Q: The target is a DUF2004 domain-containing protein from Gammaproteobacteria: MDLNKKEKALMAIKASSGTGIGECGVDLFIQHHLEELNDSDWVKAIGFKKPTNNQVLESLVFKSCWDEGLAYDFSLPHEITDYVVSVRFDESGGIEEISMEG

The starting antibody Fv, numbered sequentially along each chain: VH: QVQLVQSGAEVKKPGESLKISCKGSGYRAHRLLLGWVRQKPGKGLEWVGIIIIFPLYIRYSPSFQGLVTFSADKSSSTAYLQWSSLQASDTAIYYCARLLSSYLYLAIYVWGQGTTVTVSS VL: QSVLTQPPSASGTPGQRVTISCSGGSSNIGSYGVNWYQQLPATAPKLLIYNNNKRPSGVSDRFSGSKSGTSASLAISGLQSVDEADYFCAAYDGSSRELLFGGGTKLTVL

Predicted starting complex, target first:
């Protein structure tokens, strides 16, 4: 696992939020969970009820690195969801894709 | 590698309805960020819009808003493009597209083989 | 629907280098990565370049891309007869929130 890529991946996820492109990735992830998780799920995941979009975004934690170090997955704490926001790198170290995955 | 397989060619008359499909298969097929692209005979490429199969997300190009409908079936990893009333001007090849999205660009990584739709009286 | 501007045609001889231009604006090419597609006769398009200058796996390094301001360029070196095709640029437009295509350039290999 490349710690520089992990940090770069999370920064890219956050930078995509609130953009038109982000509606297909992290903002979709946030909206889906705001609609589907109840108050007790949110307390378990992040310690309080009814989070704002930004509070959910800032709660994302690293879950795994896979595909020979090219893919970095982030999600909500405490295994509340099987969905992830995944960042894939190309071989030159640039970001190839940010996607919501289940 | 994701593969995209589209339904077969269609010959229709003006006013008829039509629903064409795009089925994703292979690695990560069910999480697809998909798009539709139109190419009229002898013309260039036109963006129709985006669909994500699950959770469902749809955004139409302003030029196609109200003219087409997208839908999806999660269990079969299939996206649909449909018309309630075809016009002769809908005659085109319709491509399904698997998109790569990052905060810096939106690209078409995989193209389906295309579905030829012919609308004539 | 908005269209990025490409020359309608380009030509070259085998072995030479040819470039194809693509012009847009600040809300698209000026802000987002440019992609290039090759469409061989009677086939679906294929991705050649994404995010200005990146090649997907399996695309020859004879193809390269660049961007300056609101203009982009596709270069094909070592021109071959199999390169005869239509070439389209594309970029996301943040203002209209859609993917814009260029009108296409027909490349002829003489």
């Amino acid at each position: 696992m490349d710690l520089n890529k992990k940090e770069k991946a999370l920064m890219a996820i956050k930078a995509s939020s609130g953009t038109g492109i982000g509606e297909c990735g992290v903002d979709l992830f946030i909206q889906h969970h705001l609609e589907e998780l109840n108050d007790s799920d949110w307390v378990k995941a992040i310690g309080f009820k009814k989070p704002t979009n930004n509070q959910v975004l800032e709660s994302l934690v690293f879950k795994s690195c896979w595909d020979e170090g090219l893919a970095y997955d982030f999600s909500l704490p405490h295994e509340i969801t099987d969905y992830v926001v995944s960042v894939r790198f190309d071989e030159s170290g640039g970001i190839e894709e940010i996607s919501m995955e289940g | 590698q994701v593969q995209l397989v589209q339904s077969g060619a269609e010959v229709k008359k003006p006013g008829e309805s039509l629903k064409i499909s795009c089925k994703g298969s292979g690695y990560r097929a069910h999480r697809l960020l998909l798009g539709w692209v139109r190419q009229k005979p002898g013309k260039g490429l036109e963006w129709v819009g985006i669909i994500i199969i699950f959770p469902l997300y749809i955004r139409y190009s302003p030029s196609f808003q109200g003219l087409v409908t997208f839908s999806a079936d999660k269990s079969s990893s299939t996206a649909y493009l449909q018309w309630s009333s075809l016009q002769a001007s809908d005659t085109a090849i319709y491509y399904c597209a698997r998109l790569l999205s990052s905060y810096l660009y939106l690209a078409i990584y995989v193209w389906g083989q295309g579905t030829t739709v012919t609308v004539s009286s | 629907q908005s269209v990025l501007t490409q020359p309608p045609s380009a030509s070259g001889t085998p072995g030479q280098r040819v470039t194809i231009s693509c012009s847009g604006g600040s809300s698209n090419i000026g802000s987002y990565g440019v992609n290039w597609y090759q469409q061989l006769p009677a086939t679906a398009p294929k991705l050649l370049i994404y995010n200005n200058n990146k090649r997907p796996s399996g695309v020859s390094d004879r193809f390269s891309g660049s961007k300056s301001g609101t203009s982009a360029s596709l270069a094909i070196s070592g021109l071959q007869s199999v390169d005869e095709a239509d070439y389209f640029c594309a970029a996301y437009d943040g203002s209209s929130r859609e993917l814009l295509f260029g009108g296409g350039t027909k490349l002829t290999v003489l």

A: All structures and outcomes here are computed predictions, judged at the binding interface, and none is measured.

Q: VH Leu100, in CDR-H3, rests against the target's Glu97. What does L100I do?

A: It is expected to help, and this mutant becomes the incumbent. Isoleucine keeps the Glu97 contact, while VH Arg59 loses a hydrogen bond to the backbone of target Gly20. The contacts don't explain the gain, though earlier side-chain branching may steady the loop.

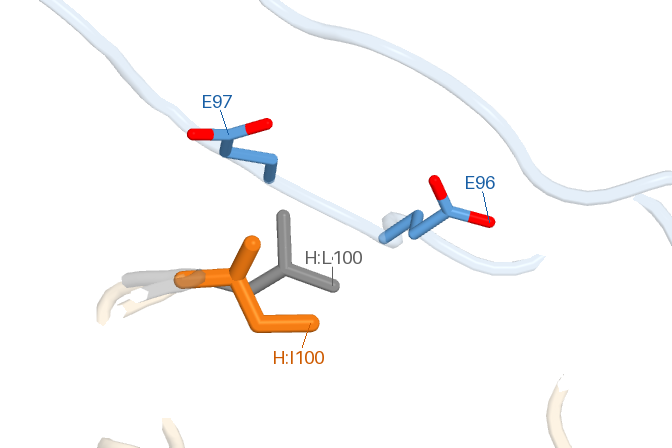
VH L100I near target Glu96 and Glu97, with the old side chain gray, the new one orange and target residues blue. Here and below, any dashes link polar atoms that lie close in one sampled model; the text follows the consensus of the predictions, so the two can differ.

Q: What about VH R28E, VH S102P and VL Y92K together? VH Arg28 meets target Glu101 through a salt bridge and touches Gly102, VH Ser102 contacts target Ile98, and VL Tyr92 lies against target Gly20 and Ile21.

A: They are expected to hurt badly, and no reliable binding arrangement emerges. Charge repulsion, a proline-constrained loop or lost aromatic packing could each contribute.

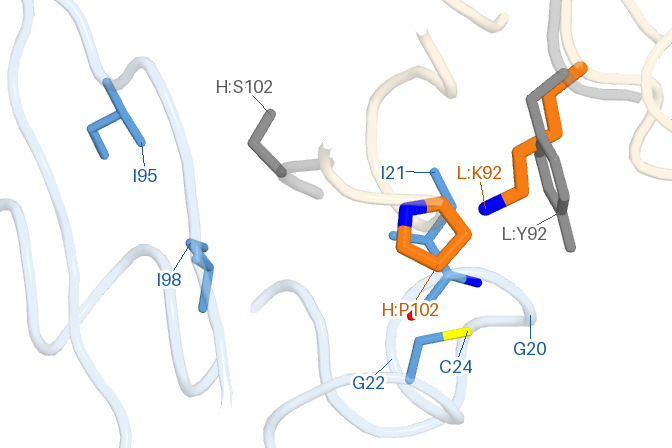
VH S102P and VL Y92K, overlaid on the earlier design's pose, near target Gly20, Ile21 and Ile98.

Q: VL Tyr32, in CDR-L1, leans on target Ile21. How does Y32D fare?

A: Expect it to hurt severely. The complex cannot be placed with confidence, probably because a short, charged aspartate makes poor cover for a hydrophobic isoleucine.

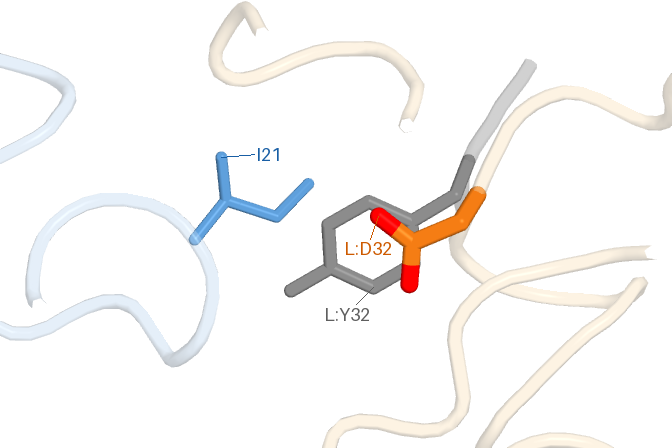
VL Y32D beside target Ile21.

Q: VH Ile100 sits against target Glu97. What happens with I100R?

A: This swap is expected to hurt, even though arginine forms salt bridges with target Glu96 and Glu97. Those may not repay the cost of confining a flexible, well-hydrated side chain where a compact hydrocarbon fits.

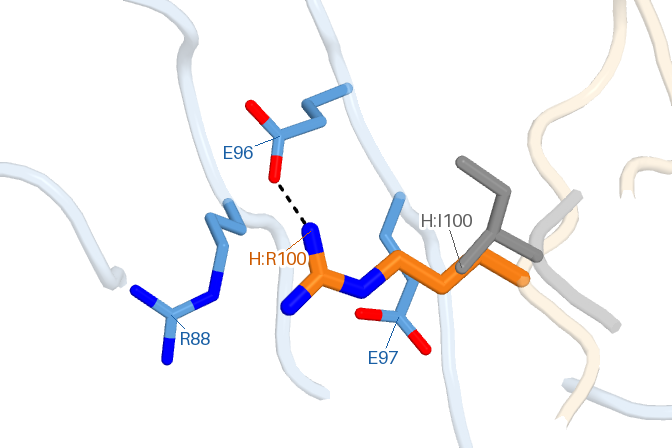
VH I100R near target Arg88, Glu96 and Glu97.

Q: Suppose VH I100R comes with VH S102N and Y103L. The incumbent's residues there touch, respectively, target Glu97, Ile98, and a helix at Ala12, Ala15 and Ser16.

A: The combination is expected to hurt greatly. VH Arg100 again pairs with the glutamates, VH Asn102 hydrogen-bonds to the backbone of target Ile95 and Glu96, and VH Leu103 still meets the helix. VL Lys54 loses its links to target Asp90 and Ser92. Since I100R alone costs less, the other swaps probably add damage, in unknown shares.

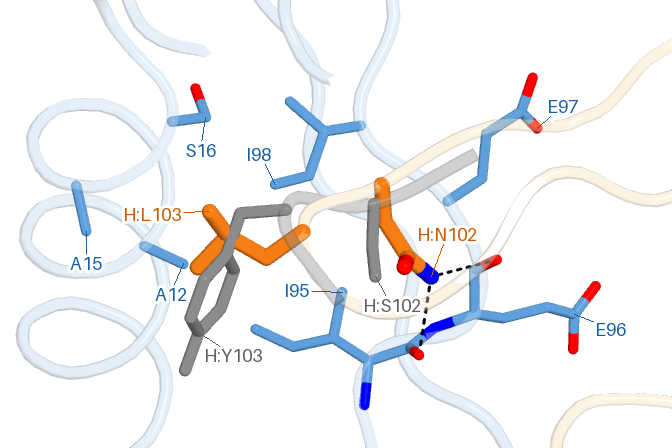
VH Y103L and S102N among target Ala12, Ala15, Ser16 and Ile95 to Ile98.

Q: VH Ser101 makes a backbone-to-backbone hydrogen bond with Ile98 in a target strand. What of S101T?

A: It is expected to help, so it joins L100I in the incumbent. Threonine preserves the bond and adds packing against target Ile21, while VH Tyr103 shifts from target Ala15 toward Ile98. The extra methyl likely fills a hydrophobic gap, and threonine also suits a strand-like backbone.

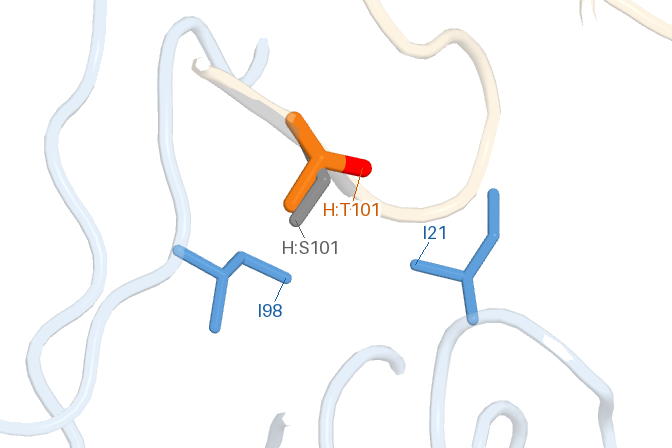
VH S101T with target Ile21 and Ile98.

Q: Take VH R31S, P55L and Y57M together. VH Arg31 touches target Tyr83, Glu101 and Gly102. In CDR-H2, Pro55 nestles against target Leu28, His32, Tyr83 and Met100, and Tyr57 hydrogen-bonds to target Glu23 while covering Cys24 and Leu28.

A: This mutant is expected to hurt a great deal. VH Ser31 hardly reaches the target, VH Leu55 loses target Tyr83, and VH Met57 retains only target Leu28. The thinner contact is a plausible cause, but no single swap can be blamed.

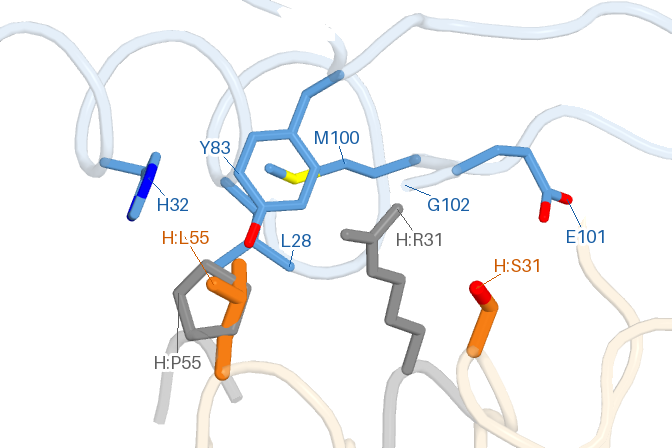
VH P55L and R31S near target Leu28, His32, Tyr83, Met100 and Glu101.

Q: VH Tyr105 hydrogen-bonds to the backbone of target Glu96. What does Y105F bring?

A: The swap is expected to hurt. Phenylalanine only grazes target Ile21, Ile95 and Glu96. It lacks just the hydroxyl, so the missing hydrogen bond is the likely cost.

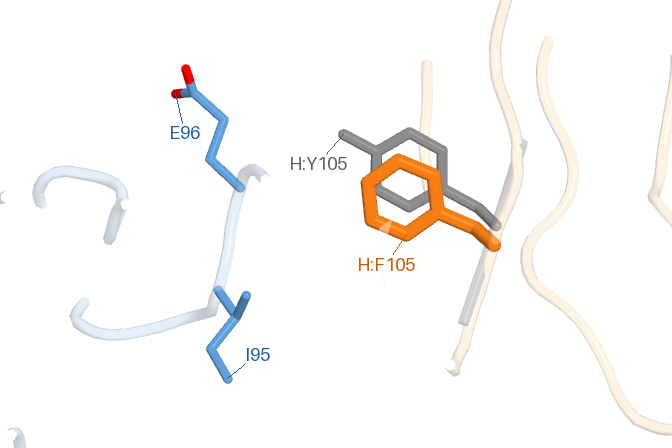
VH Y105F near target Ile95 and Glu96.

Q: Back to VH Ile100, against target Glu97. How about I100H?

A: Histidine is expected to hurt heavily, leaving the docking uncertain. Taken with the arginine result, this suggests the site prefers an aliphatic side chain to a polar one, despite the nearby acids.

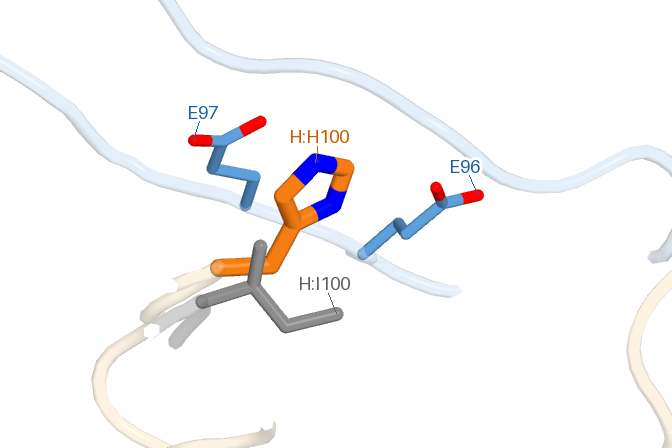
VH I100H beside target Glu96 and Glu97.

Q: VH Tyr103 lies against target Ser16, Ile21 and Ile98 and hydrogen-bonds to the backbone of target Val26. What follows from Y103T?

A: It is expected to hurt sharply, with no dependable complex predicted. Threonine is probably too short to span the space between the target's helix and strand.

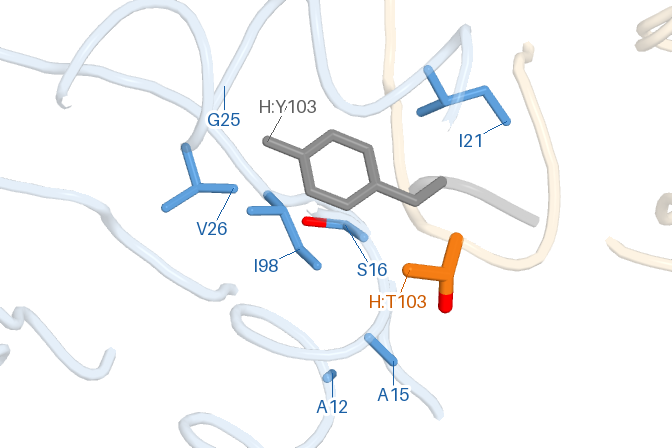
VH Y103T amid target Ala12, Ala15, Ser16, Ile21, Val26 and Ile98.

Q: And Y105I, replacing the VH tyrosine that bonds to the backbone of target Glu96?

A: Expect this one to hurt considerably, as no convincing pose remains. Isoleucine gives up the ring as well as the hydroxyl, and its faring worse than phenylalanine suggests that both matter.

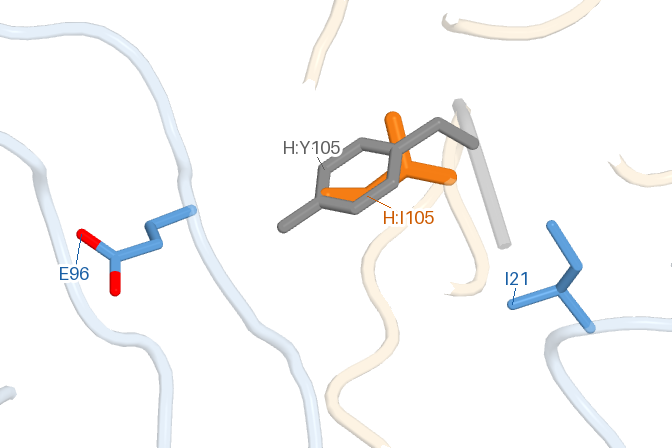
VH Y105I near target Ile21 and Glu96.

Q: VH Leu99, in CDR-H3, has no consistent contact with the target. Does L99V matter?

A: It is expected to hurt. Valine makes no steady contact either, but VH Tyr103 slips off target Ile98 and VH Pro55 off target Tyr83, while other contacts form. The effect seems indirect, perhaps through weaker support for the loop.

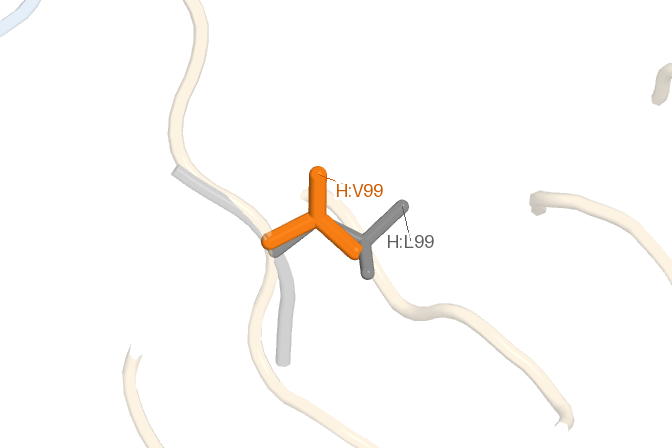
VH L99V, with no target residue close enough to show.

Q: VH Leu106 just brushes target Ile21. What is the outlook for L106V?

A: This too is expected to hurt. Valine itself packs against target Ile21, but VH Thr101 loses that contact and VH Tyr103 leaves target Ile98. Branching near the backbone may displace its neighbours here.

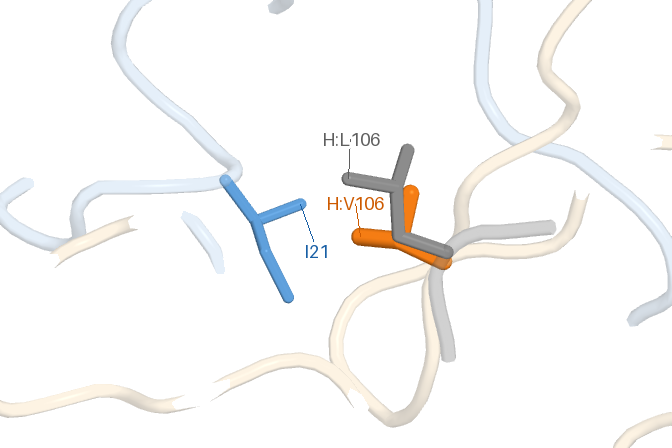
VH L106V beside target Ile21.

Q: Consider VH I52V, L104E and L106Q together. VH Ile52 contacts target Cys24, VH Leu104 has no steady partner, and VH Leu106 skims target Ile21.

A: Together they are expected to help, and all three enter the incumbent. VH Val52 touches target Cys24 and Leu28, while VH Glu104 and Gln106 only graze target Ile21. VH Ile50 gains packing on target Cys24, and VL Tyr92 a hydrogen bond to the backbone of target Gly20; VH Arg28 lets go of target Gly102. Closer seating of CDR-H2 or more polar loop edges could be responsible, but the credit cannot be divided.

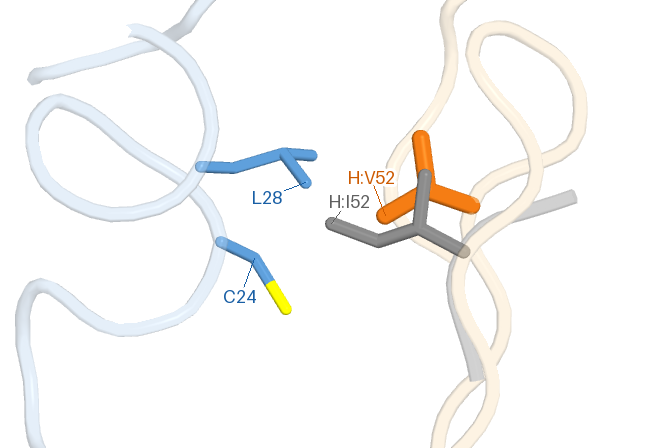
VH I52V with target Cys24 and Leu28.

Q: VH Arg28, in CDR-H1, now has no lasting target contact. What does R28Q do?

A: It is expected to make little difference, so the incumbent stays. Glutamine lightly touches target Glu101 and Gly102, and this edge of the interface apparently contributes little now.

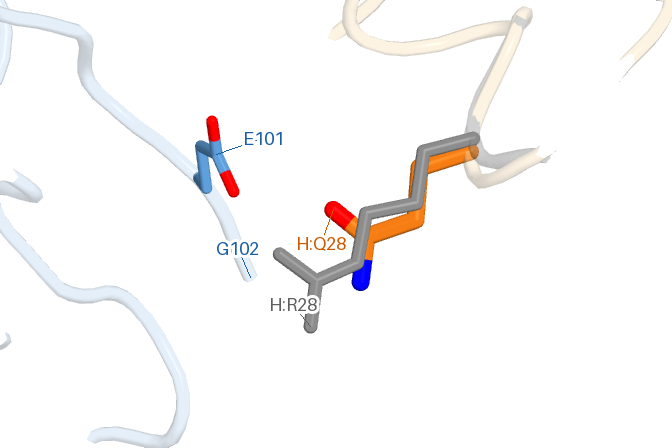
VH R28Q near target Glu101 and Gly102.

Q: VH Tyr57 hydrogen-bonds to target Glu23 and lies against Glu23, Cys24 and Leu28. What about Y57K?

A: The expected effect is roughly neutral, and the swap is not kept. Lysine still packs against target Glu23 and Leu28, and its new salt bridge to Glu23 may offset losing the ring's contact with Cys24.

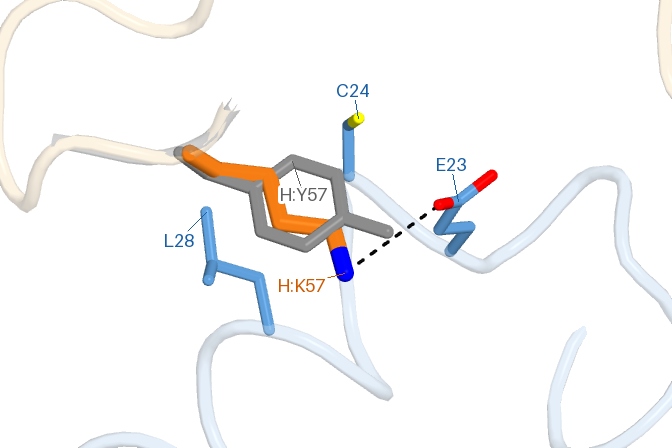
VH Y57K with target Glu23, Cys24 and Leu28.

Q: Which design comes out best overall?

A: The one carrying VH I52V, L100I, S101T, L104E and L106Q. It is predicted to be far better than the start, with a confidently modelled interface.

Its sequences are: VH: QVQLVQSGAEVKKPGESLKISCKGSGYRAHRLLLGWVRQKPGKGLEWVGIIVIFPLYIRYSPSFQGLVTFSADKSSSTAYLQWSSLQASDTAIYYCARLITSYEYQAIYVWGQGTTVTVSS VL: QSVLTQPPSASGTPGQRVTISCSGGSSNIGSYGVNWYQQLPATAPKLLIYNNNKRPSGVSDRFSGSKSGTSASLAISGLQSVDEADYFCAAYDGSSRELLFGGGTKLTVL

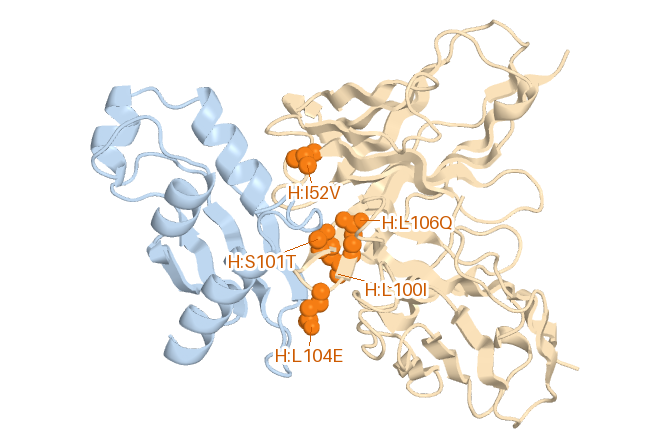
The whole final complex, target pale blue and binder pale orange, with side chains that differ from the start as orange spheres.

Q: What does this target want from a binder?

A: The predictions favor a CDR-H3 laid along the target strand from Glu96 to Ile98. That means isoleucine at VH 100, threonine at VH 101 to pair with the strand and touch target Ile21, a large tyrosine at VH 103 between helix and strand, and tyrosine at VH 105 to reach the Glu96 backbone.

VL Tyr32 and Tyr92 cover target Ile21, while VH Val52 and Pro55 supply nonpolar contact from target Cys24 and Leu28 across to Met100. Salt bridges join VH Arg59 and VL Arg97 to target Glu23, VH Arg98 to target Glu97, and VL Lys54 to target Asp90, though none is tested alone. VH 57 accepts tyrosine or lysine, and VH 28 arginine or glutamine.

The predictions argue against arginine or histidine at VH 100, valine at VH 99 or 106, and smaller replacements for the tyrosines at VH 103, VH 105 and VL 32. Although this surface is acidic, they favor preserving close packing and backbone hydrogen bonds over simply adding positive charge.